# Replacements in a minibinder against an MTH1187 family protein

The target is an MTH1187 family thiamine-binding protein from uncultured Bacteroides sp.

Target sequence: MSVIMEFAIFPIDKGEHVSQYVKKVVEMIDTLPCKSQLTPMGTIVECDTMDECLAVISKANAILEQDAERVYCTATFDNKPGKKDQMEHKIKAVRGE

Starting binder sequence: SREAALEELRELVAEVNKKPGAKAVVEITIDKDGGSFIELELDGLSSATFDRIFDLIAAVVNN

In silico complex, binder last:
């Protein structure tokens, strides 16, 4: 089973310093075995299970909570049974590749 | 059960939204083939509440 999520998570109470916190989250995600792609509006991650995707967000929240009083999170998940490499497949389909 | 997890999730979301400074919106659509589509927006939650919502989402999707 493949789950693609697009999520954004950041501290609301840090103003112009948000990027240093988002950098920590991106660096954590880069240590994980799942495929990921940073975008201007958030991060796309493909995991094998829903639990793995949720764990990514939980880890990101734990990083931010150390110094932030208020954390904002949005996420969209597309959970497809029996599919793999859906991030690449969806991009190729849109581009006509 | 999925029904029990959904009921508990709805109750938790309603409880969170009663408090000023906190917001939770969770939508789940389940396909007949076992796939799902989930959308969420979470703002100002404690880690305990954040993790509890995630446990319930996993329970809904995995059942």
């Amino acid at each position: 089973m493949s789950v693609i999520m697009e999520f954004a998570i950041f501290p609301i109470d840090k103003g112009e310093h948000v990027s240093q916190y988002v950098k920590k989250v991106v660096e954590m995600i880069d240590t994980l075995p799942c495929k990921s792609q940073l975008t201007p509006m958030g991060t796309i991650v493909e995991c094998d299970t829903m639990d793995e995707c949720l764990a990514v967000i939980s880890k990101a929240n734990a990083i931010l909570e150390q110094d932030a009083e208020r954390v904002y999170c949005t996420a969209t998940f597309d959970n497809k049974p029996g599919k793999k490499d859906q991030m690449e497949h969806k991009i190729k389909a849109v581009r006509g590749e | 059960s999925r029904e029990a997890a959904l009921e508990e999730l709805r109750e938790l979301v309603a409880e969170v939204n009663k408090k000023p400074g906190a917001k939770a919106v969770v939508e789940i659509t389940i396909d007949k083939d076992g796939g799902s589509f989930i959308e969420l927006e979470l703002d100002g939650l404690s880690s305990a509440t954040f993790d509890r919502i995630f446990d319930l989402i996993a329970a809904v999707v995995n059942n």

All structures and binding outcomes here are computed predictions, not measurements.

## 1. G35S and F54L

The binder's Gly35, in its second strand, grazes target Asn79 and Pro81, while its Phe54, in the second helix, rests against target Leu54 and Ile57. This mutant is expected to be a stronger binder and becomes the current lead. Ser35 meets target Lys80, and leucine keeps the phenylalanine's partners while adding Ser58, which also gains a hydrogen bond from binder Asp51. Leucine may let the helices fit together better, though either replacement could be responsible.

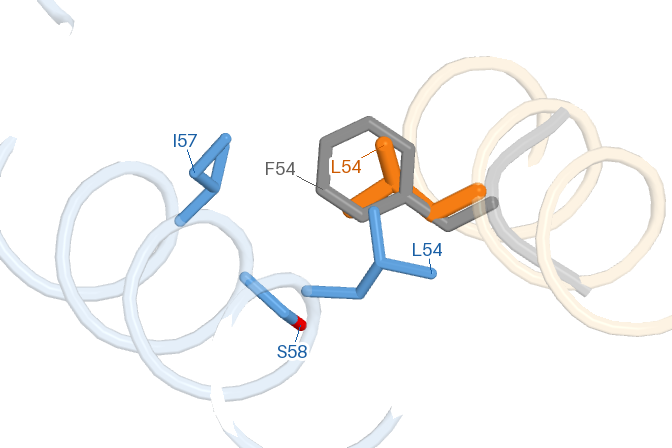
F54L beside target Leu54, Ile57 and Ser58, with the old side chain gray, the new one orange and target residues blue. These views use one predicted model apiece and draw its polar contacts as dashes; a bond that most other predictions lack is treated as absent in the text.

## 2. F37Y, L42M and S47T

In the binder's second strand, Phe37 lies against target Thr76 and Leu42 makes a backbone hydrogen bond with target Cys73; the helical Ser47 hydrogen-bonds to target Glu65. Computed binding is about level, and the current lead stays. Tyr37 and Met42 preserve the old contacts, as suits conservative replacements, while Thr47 gives up the hydrogen bond at no evident net cost.

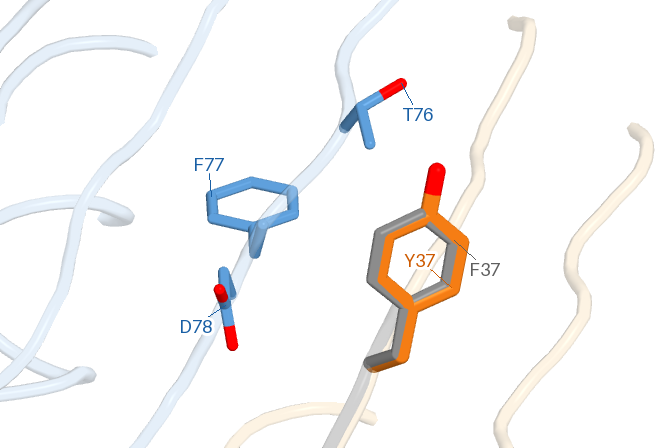
F37Y with target Thr76, Phe77 and Asp78.

## 3. F50Y and L54A

Both replacements lie in the binder's second helix, where Phe50 touches target Ile57, Asn61 and Cys73, and Leu54 touches target Leu54, Ile57 and Ser58. The mutant is expected to bind about as well and is not kept. Alanine reaches only target Leu54, but Tyr50 lies against Ile57 and Ser58 and hydrogen-bonds to the target's Leu54 backbone. The tyrosine may cover what the alanine vacates.

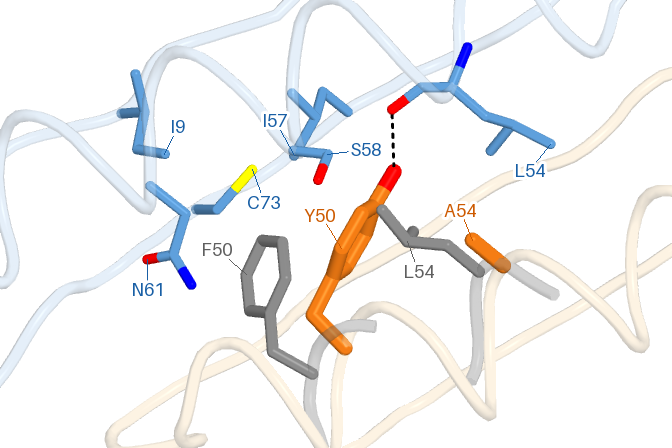
F50Y and L54A near target Leu54, Ile57, Ser58, Asn61 and Cys73.

## 4. I38V, E39Q and F50L

Binder Ile38 pairs its backbone with target Phe77 and nestles against that residue and Met50. Glu39 skims target Ala75 and Thr76, and Phe50 meets target Ile57, Asn61 and Cys73. Computed binding goes up, making this mutant the current lead. Val38 and Gln39 behave like their predecessors, while Leu50 retains only Asn61. Binder Ser47 now hydrogen-bonds to Asn61, and binder Ile57 reaches target Leu54. Smaller side chains may let the helix settle, but no single replacement can be credited.

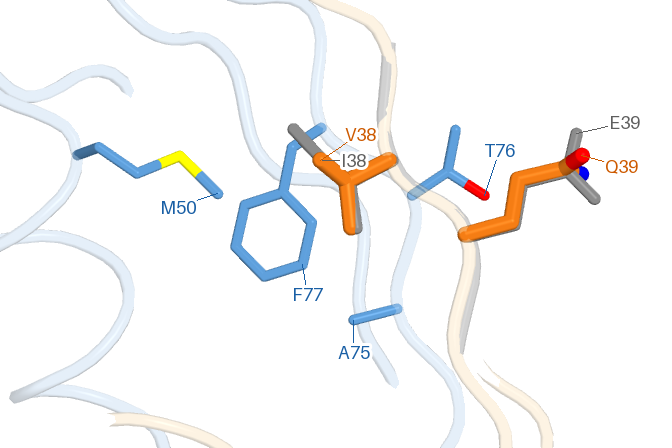
I38V and E39Q with target Met50, Ala75, Thr76 and Phe77.

## 5. E27S and L40I

Glu27, in the binder's first strand, has no lasting contact with the target. Leu40, in the second, pairs its backbone with target Ala75 and touches Thr74, Ala75 and Phe77. Computed binding holds steady, so the current lead stands. Ser27 stays clear of the target, and Ile40 keeps everything except Thr74, suggesting that a similar aliphatic side chain serves here.

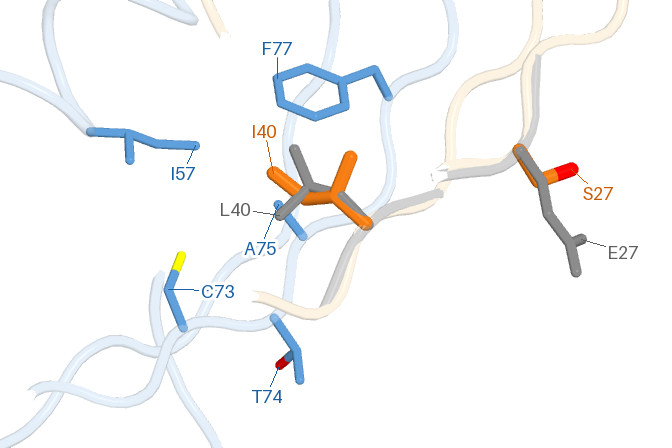
L40I and E27S, shown with target Thr74, Ala75 and Phe77.

## 6. D51T and I57N

On the binder's second helix, Asp51 hydrogen-bonds to target Ser58 and Ile57 leans against target Leu54. The result is expected to be a weaker binder and is dropped. Thr51 loses the hydrogen bond, and Asn57 only brushes target Met50 and Leu54. Either loss could matter, and a polar amide is a poor match for those hydrophobic residues.

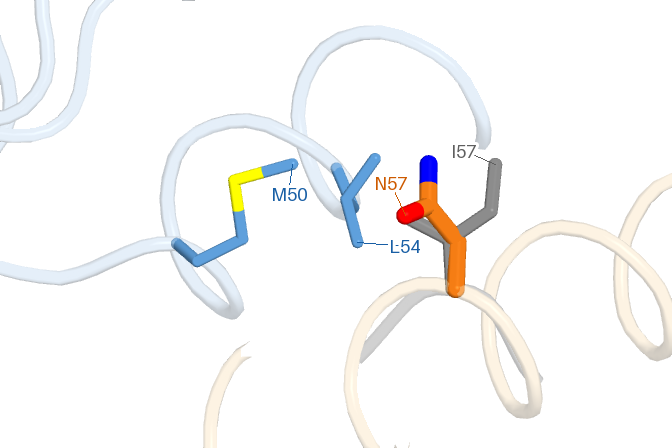
I57N beside target Met50 and Leu54.

## 7. L40I and D51N

Binder Leu40 sits against target Thr74, Ala75 and Phe77, and binder Asp51 bonds to target Ser58. Computed binding is essentially unchanged, and neither replacement is adopted. Ile40 again loses Thr74, and the contact between binder Leu54 and target Leu54 lapses. Asn51 preserves the hydrogen bond, so position 51 apparently does not need a charge.

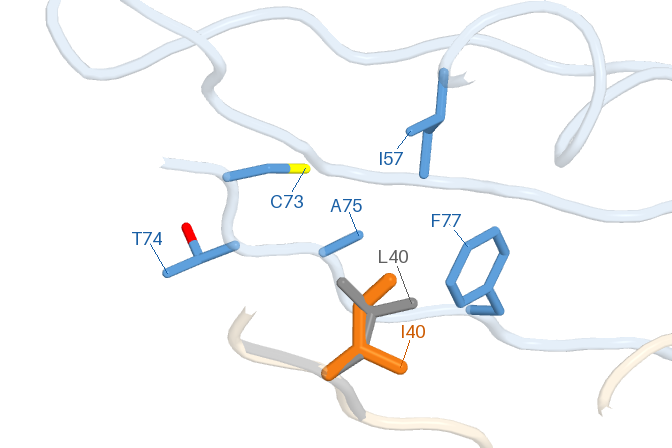
L40I with target Ile57, Cys73, Thr74, Ala75 and Phe77.

## 8. D33L, Q39N and L40Y

The binder's loop residue Asp33 grazes target Pro81, Gln39 skims target Ala75 and Thr76, and Leu40 touches target Thr74, Ala75 and Phe77. Computed binding goes down sharply, and the mutant is discarded. Leu33 remains peripheral, Asn39 hydrogen-bonds to Thr76, and Tyr40 extends to target Ile57 and Cys73. Binder Ile57, however, parts from target Leu54. The ring may be too bulky for this space despite its added contacts.

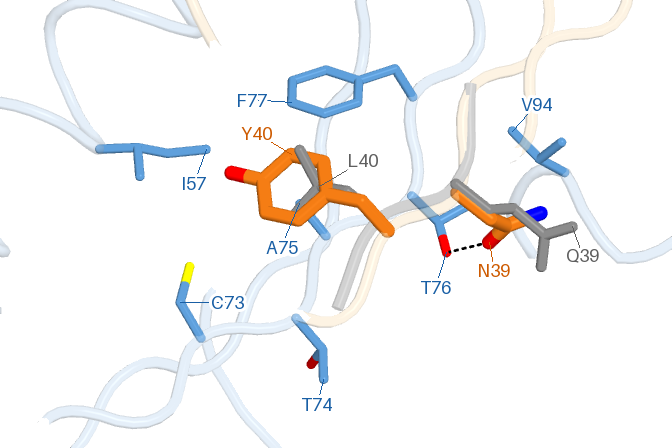
L40Y and Q39N near target Ile57, Cys73, Ala75, Thr76 and Phe77.

## 9. L42H and D51Y

Binder Leu42 pairs with the backbone of target Cys73, and binder Asp51 hydrogen-bonds to target Ser58. This mutant is expected to be a weaker binder, so the current lead remains. His42 adds side-chain contact with Cys73, and Tyr51 touches Ser58 without bonding to it. Binder Leu40 loses its side-chain contacts, hinting that the new rings disturb the neighboring fit.

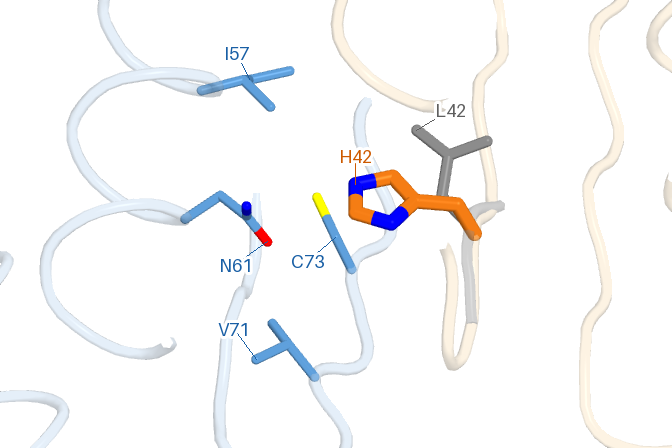
L42H with target Ile57, Asn61, Val71 and Cys73.

## 10. L42Q, L54A and A58E

Binder Leu42 is paired with target Cys73. In the binder's second helix, Leu54 meets target Leu54, Ile57 and Ser58, and Ala58 lightly touches target Asp51 and Leu54. A much weaker binder is predicted, and it is set aside. Gln42 gains a hydrogen bond to target Asn61, but Ala54 keeps only target Leu54 and binder Leu40 loses its packing. Glu58 sits against target Asp51, acid beside acid. Lost hydrophobic contact and repulsion may both contribute.

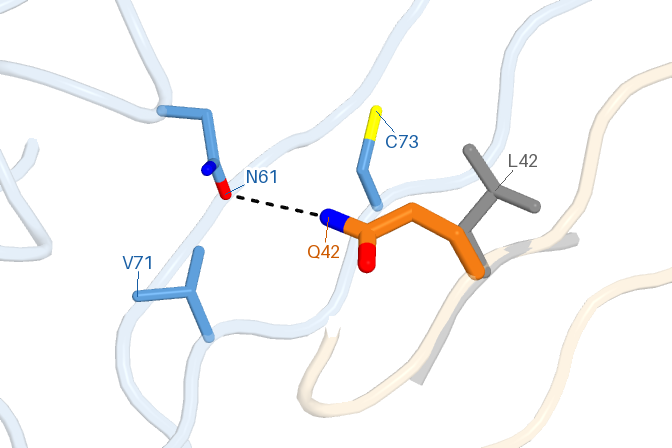
L42Q beside target Asn61, Val71 and Cys73.

## 11. K18R, S36A and L40I

Lys18, in the binder's first helix, does not engage the target. Ser36 hydrogen-bonds to target Asn79 through both backbone and side chain, and Leu40 touches target Thr74, Ala75 and Phe77. Computed binding hardly moves, and the current lead is retained. Arg18 makes no contact, Ile40 sheds Thr74, and Ala36 keeps the backbone bond, so the serine hydroxyl seems dispensable.

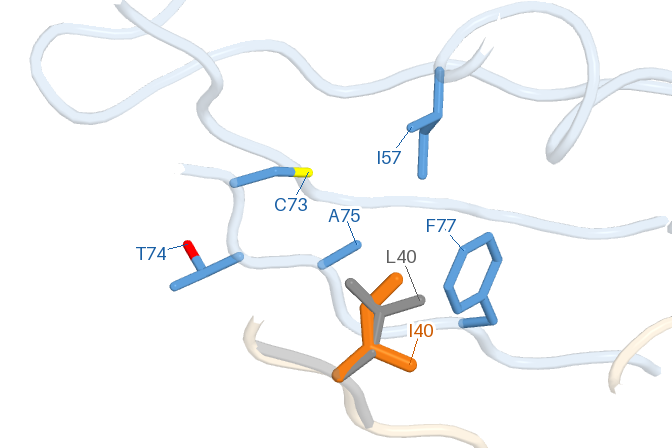
L40I near target Thr74, Ala75 and Phe77.

## 12. G44M and I57M

Gly44, in the loop after the binder's second strand, makes a backbone hydrogen bond with target Val71, and binder Ile57 rests against target Leu54. Computed binding goes down, and the mutant is not kept. Both contacts survive, and Met44 adds target Arg70, so the contacts do not explain the decline. The loop may need glycine's flexibility, or position 57 the branched shape of isoleucine.

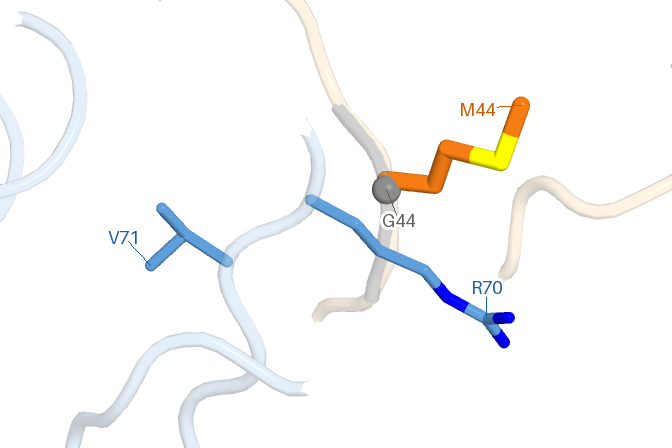
G44M with target Arg70 and Val71.

## 13. K19R, S36A and L40I

The binder's loop residue Lys19 lies clear of the target, Ser36 bonds to target Asn79, and Leu40 meets target Thr74, Ala75 and Phe77. The mutant is expected to be a comparable binder, leaving the current lead in place. Arg19 adds no contact, and Ala36 and Ile40 behave as in mutant 11, again suggesting that the Ser36 hydroxyl and the Thr74 contact matter little.

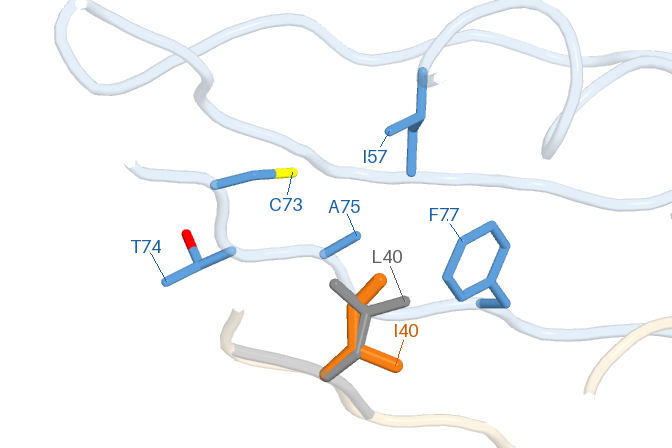
L40I among target Ile57, Cys73, Thr74, Ala75 and Phe77.

## 14. G34P and I57E

Gly34, at the start of the binder's second strand, brushes target Pro81, while binder Ile57 touches target Leu54. The prediction is for a weaker binder, which is dropped. Pro34 settles against Pro81, and Glu57 shifts to target Met50, with which binder Val38 loses contact. A charge probably suits this hydrophobic patch poorly, though proline could also strain the strand.

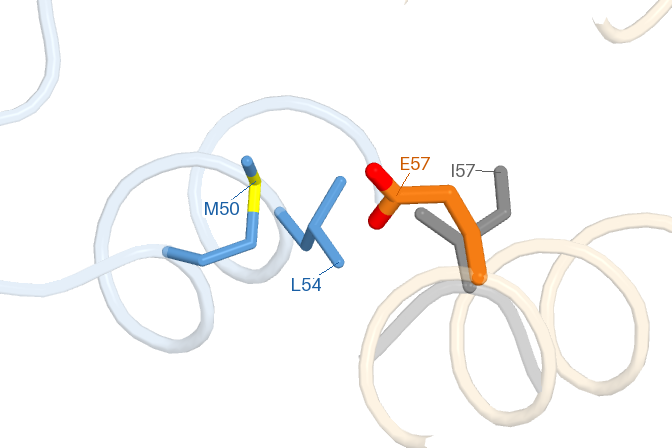
I57E near target Met50 and Leu54.

## 15. L40Y and L42Q

Binder Leu40 and Leu42 pair with target Ala75 and Cys73 respectively, and Leu40 also touches Thr74 and Phe77. Computed binding goes down, so the current lead stays. The backbone bonds persist and Gln42 adds contact with Cys73, but Tyr40 loses Thr74 and Phe77, and binder Ser47 loses its bond to target Asn61. Both replacements have appeared in other mutants predicted to be weaker, suggesting a preference for nonpolar, non-aromatic side chains here.

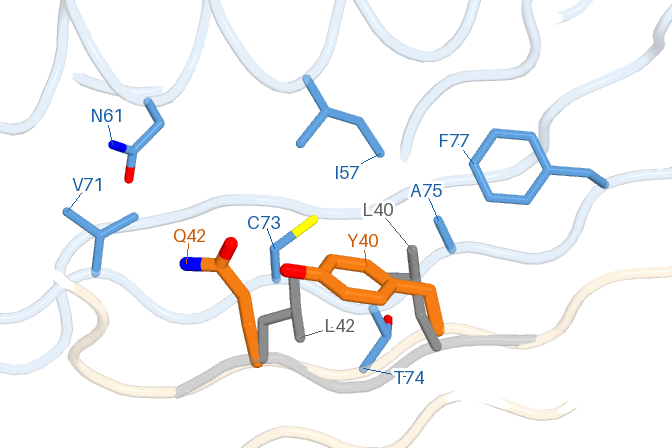
L40Y and L42Q with target Asn61, Cys73, Thr74, Ala75 and Phe77.

## 16. K32R and L40I

Lys32, in a binder loop, makes no persistent target contact, while Leu40 lies against target Thr74, Ala75 and Phe77. Computed binding stays about the same, and neither replacement is carried forward. Arg32 likewise remains off the interface, and Ile40 holds Ala75 and Phe77, which appears sufficient.

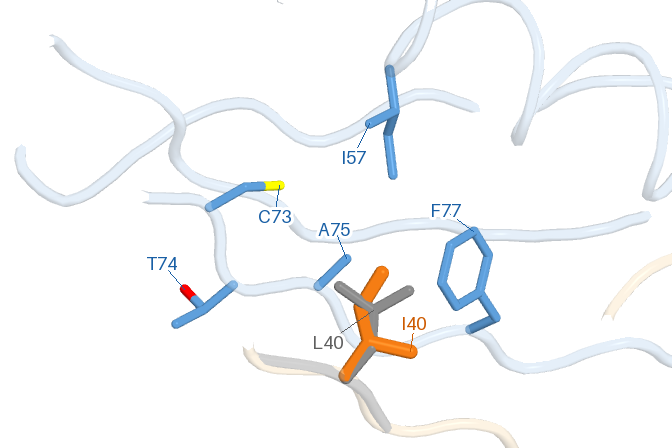
L40I beside target Thr74, Ala75 and Phe77.

## 17. S36D, Q39S and L40Q

Along the binder's second strand, Ser36 bonds to target Asn79, Gln39 skims target Ala75 and Thr76, and Leu40 touches target Thr74, Ala75 and Phe77. This mutant is expected to be a far weaker binder and is discarded. Only the Thr74 contact disappears, as it does with isoleucine, so the contacts alone cannot explain the drop. Burying the Gln40 amide against Phe77 is a plausible cost, as is placing Asp36 near target Asp78.

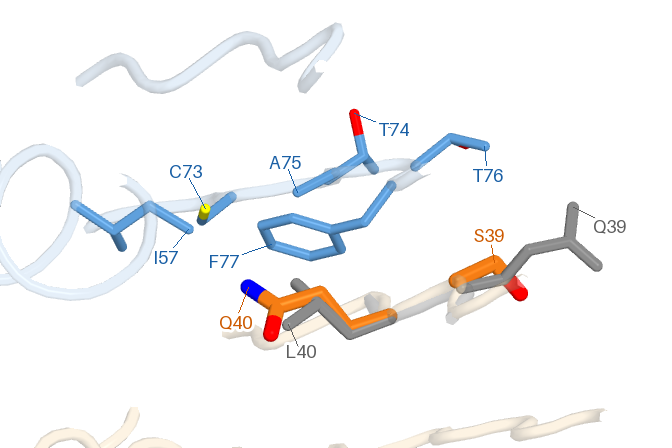
L40Q and Q39S with target Thr74, Ala75, Thr76 and Phe77.

## 18. V38Q, D51P and N62E

Binder Val38 nestles against target Met50 and Phe77, binder Asp51 bonds to target Ser58, and Asn62, near the binder's C-terminus, bonds to target Asp51. Computed binding goes down steeply, and the current lead stands. Gln38 keeps its contacts but brings a polar group to hydrophobic partners. Pro51 loses Ser58 and may distort the helix, where binder Ser47 loses its bonds to target Asn61 and Glu65. Glu62 hydrogen-bonds to the target backbone at Met50 and Asp51 but approaches the latter's negative charge. Any of these could contribute.

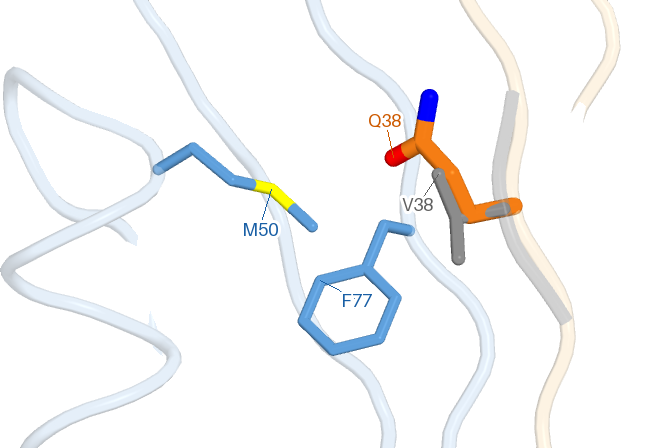
V38Q beside target Met50 and Phe77.

## 19. D31E and L40I

Asp31, in the binder's first strand, stays away from the target, and Leu40 touches target Thr74, Ala75 and Phe77. The mutant is expected to be a similar binder and is not adopted. Glu31 makes no contact, Ile40 loses Thr74, and binder Gln39 moves against target Thr76, apparently too little to shift the balance.

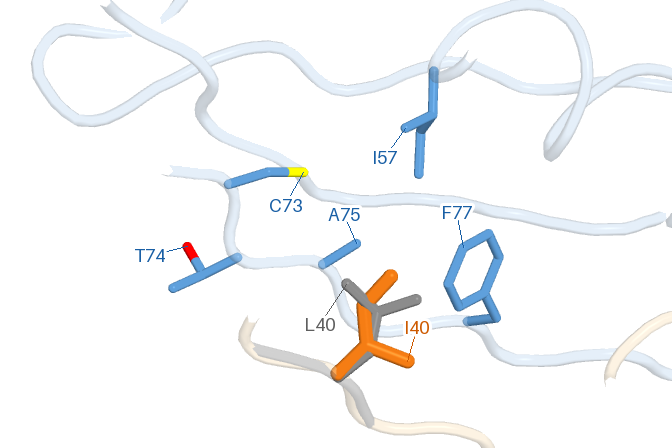
L40I with target Cys73, Thr74, Ala75 and Phe77.

## The best design and what the target favors

Mutant 4 is the best overall, carrying G35S, I38V, E39Q, F50L and F54L. It is expected to be a stronger binder than the starting design, and its interface is predicted with confidence.

Final binder sequence: SREAALEELRELVAEVNKKPGAKAVVEITIDKDGSSFVQLELDGLSSATLDRILDLIAAVVNN

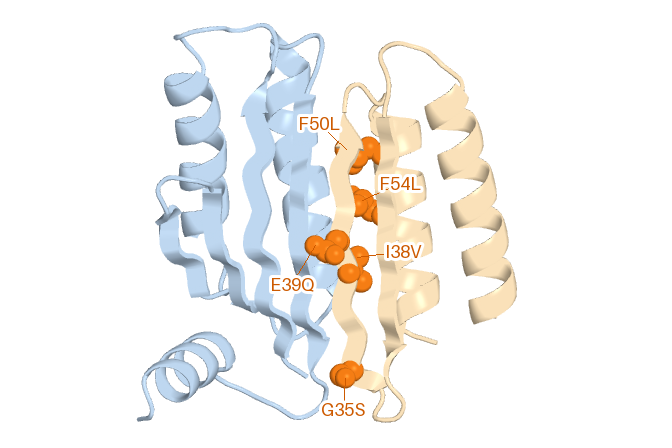
The whole final complex, with the target pale blue, the binder pale orange and side chains that differ from the start as orange spheres.

The predictions favor a binder that pairs edge-on with the target's strand, binder positions 36, 38, 40, 42 and 44 bonding to target Asn79, Phe77, Ala75, Cys73 and Val71. Modest hydrophobic side chains suit this strand: valine or isoleucine at 38, leucine or isoleucine at 40, and leucine or methionine at 42. Position 36 accepts serine or alanine, and Gly44 is best retained. Binder Glu41 hydrogen-bonds to target Tyr72 and binder Asp43 forms a salt bridge with target Arg70, though neither was varied.

On the binder's helix, the predictions favor leucines at 50 and 54 and isoleucine at 57, facing target Asn61, Ile57 and Leu54, with the untested Val61 against target Met50. Aspartate or asparagine at binder position 51 supplies a hydrogen bond to target Ser58. Binder Ser47 reaches target Asn61 and Glu65, and binder Asn62 reaches target Asp51.

The predictions argue against polar or bulky aromatic residues at binder positions 40 and 42, polar ones at 38 and 57, proline within the helix, and acids near target Asp51. These were tested only in combination, so individual blame is uncertain. Added contacts do not by themselves raise computed binding, and conservative replacements away from the interface leave it about where it was.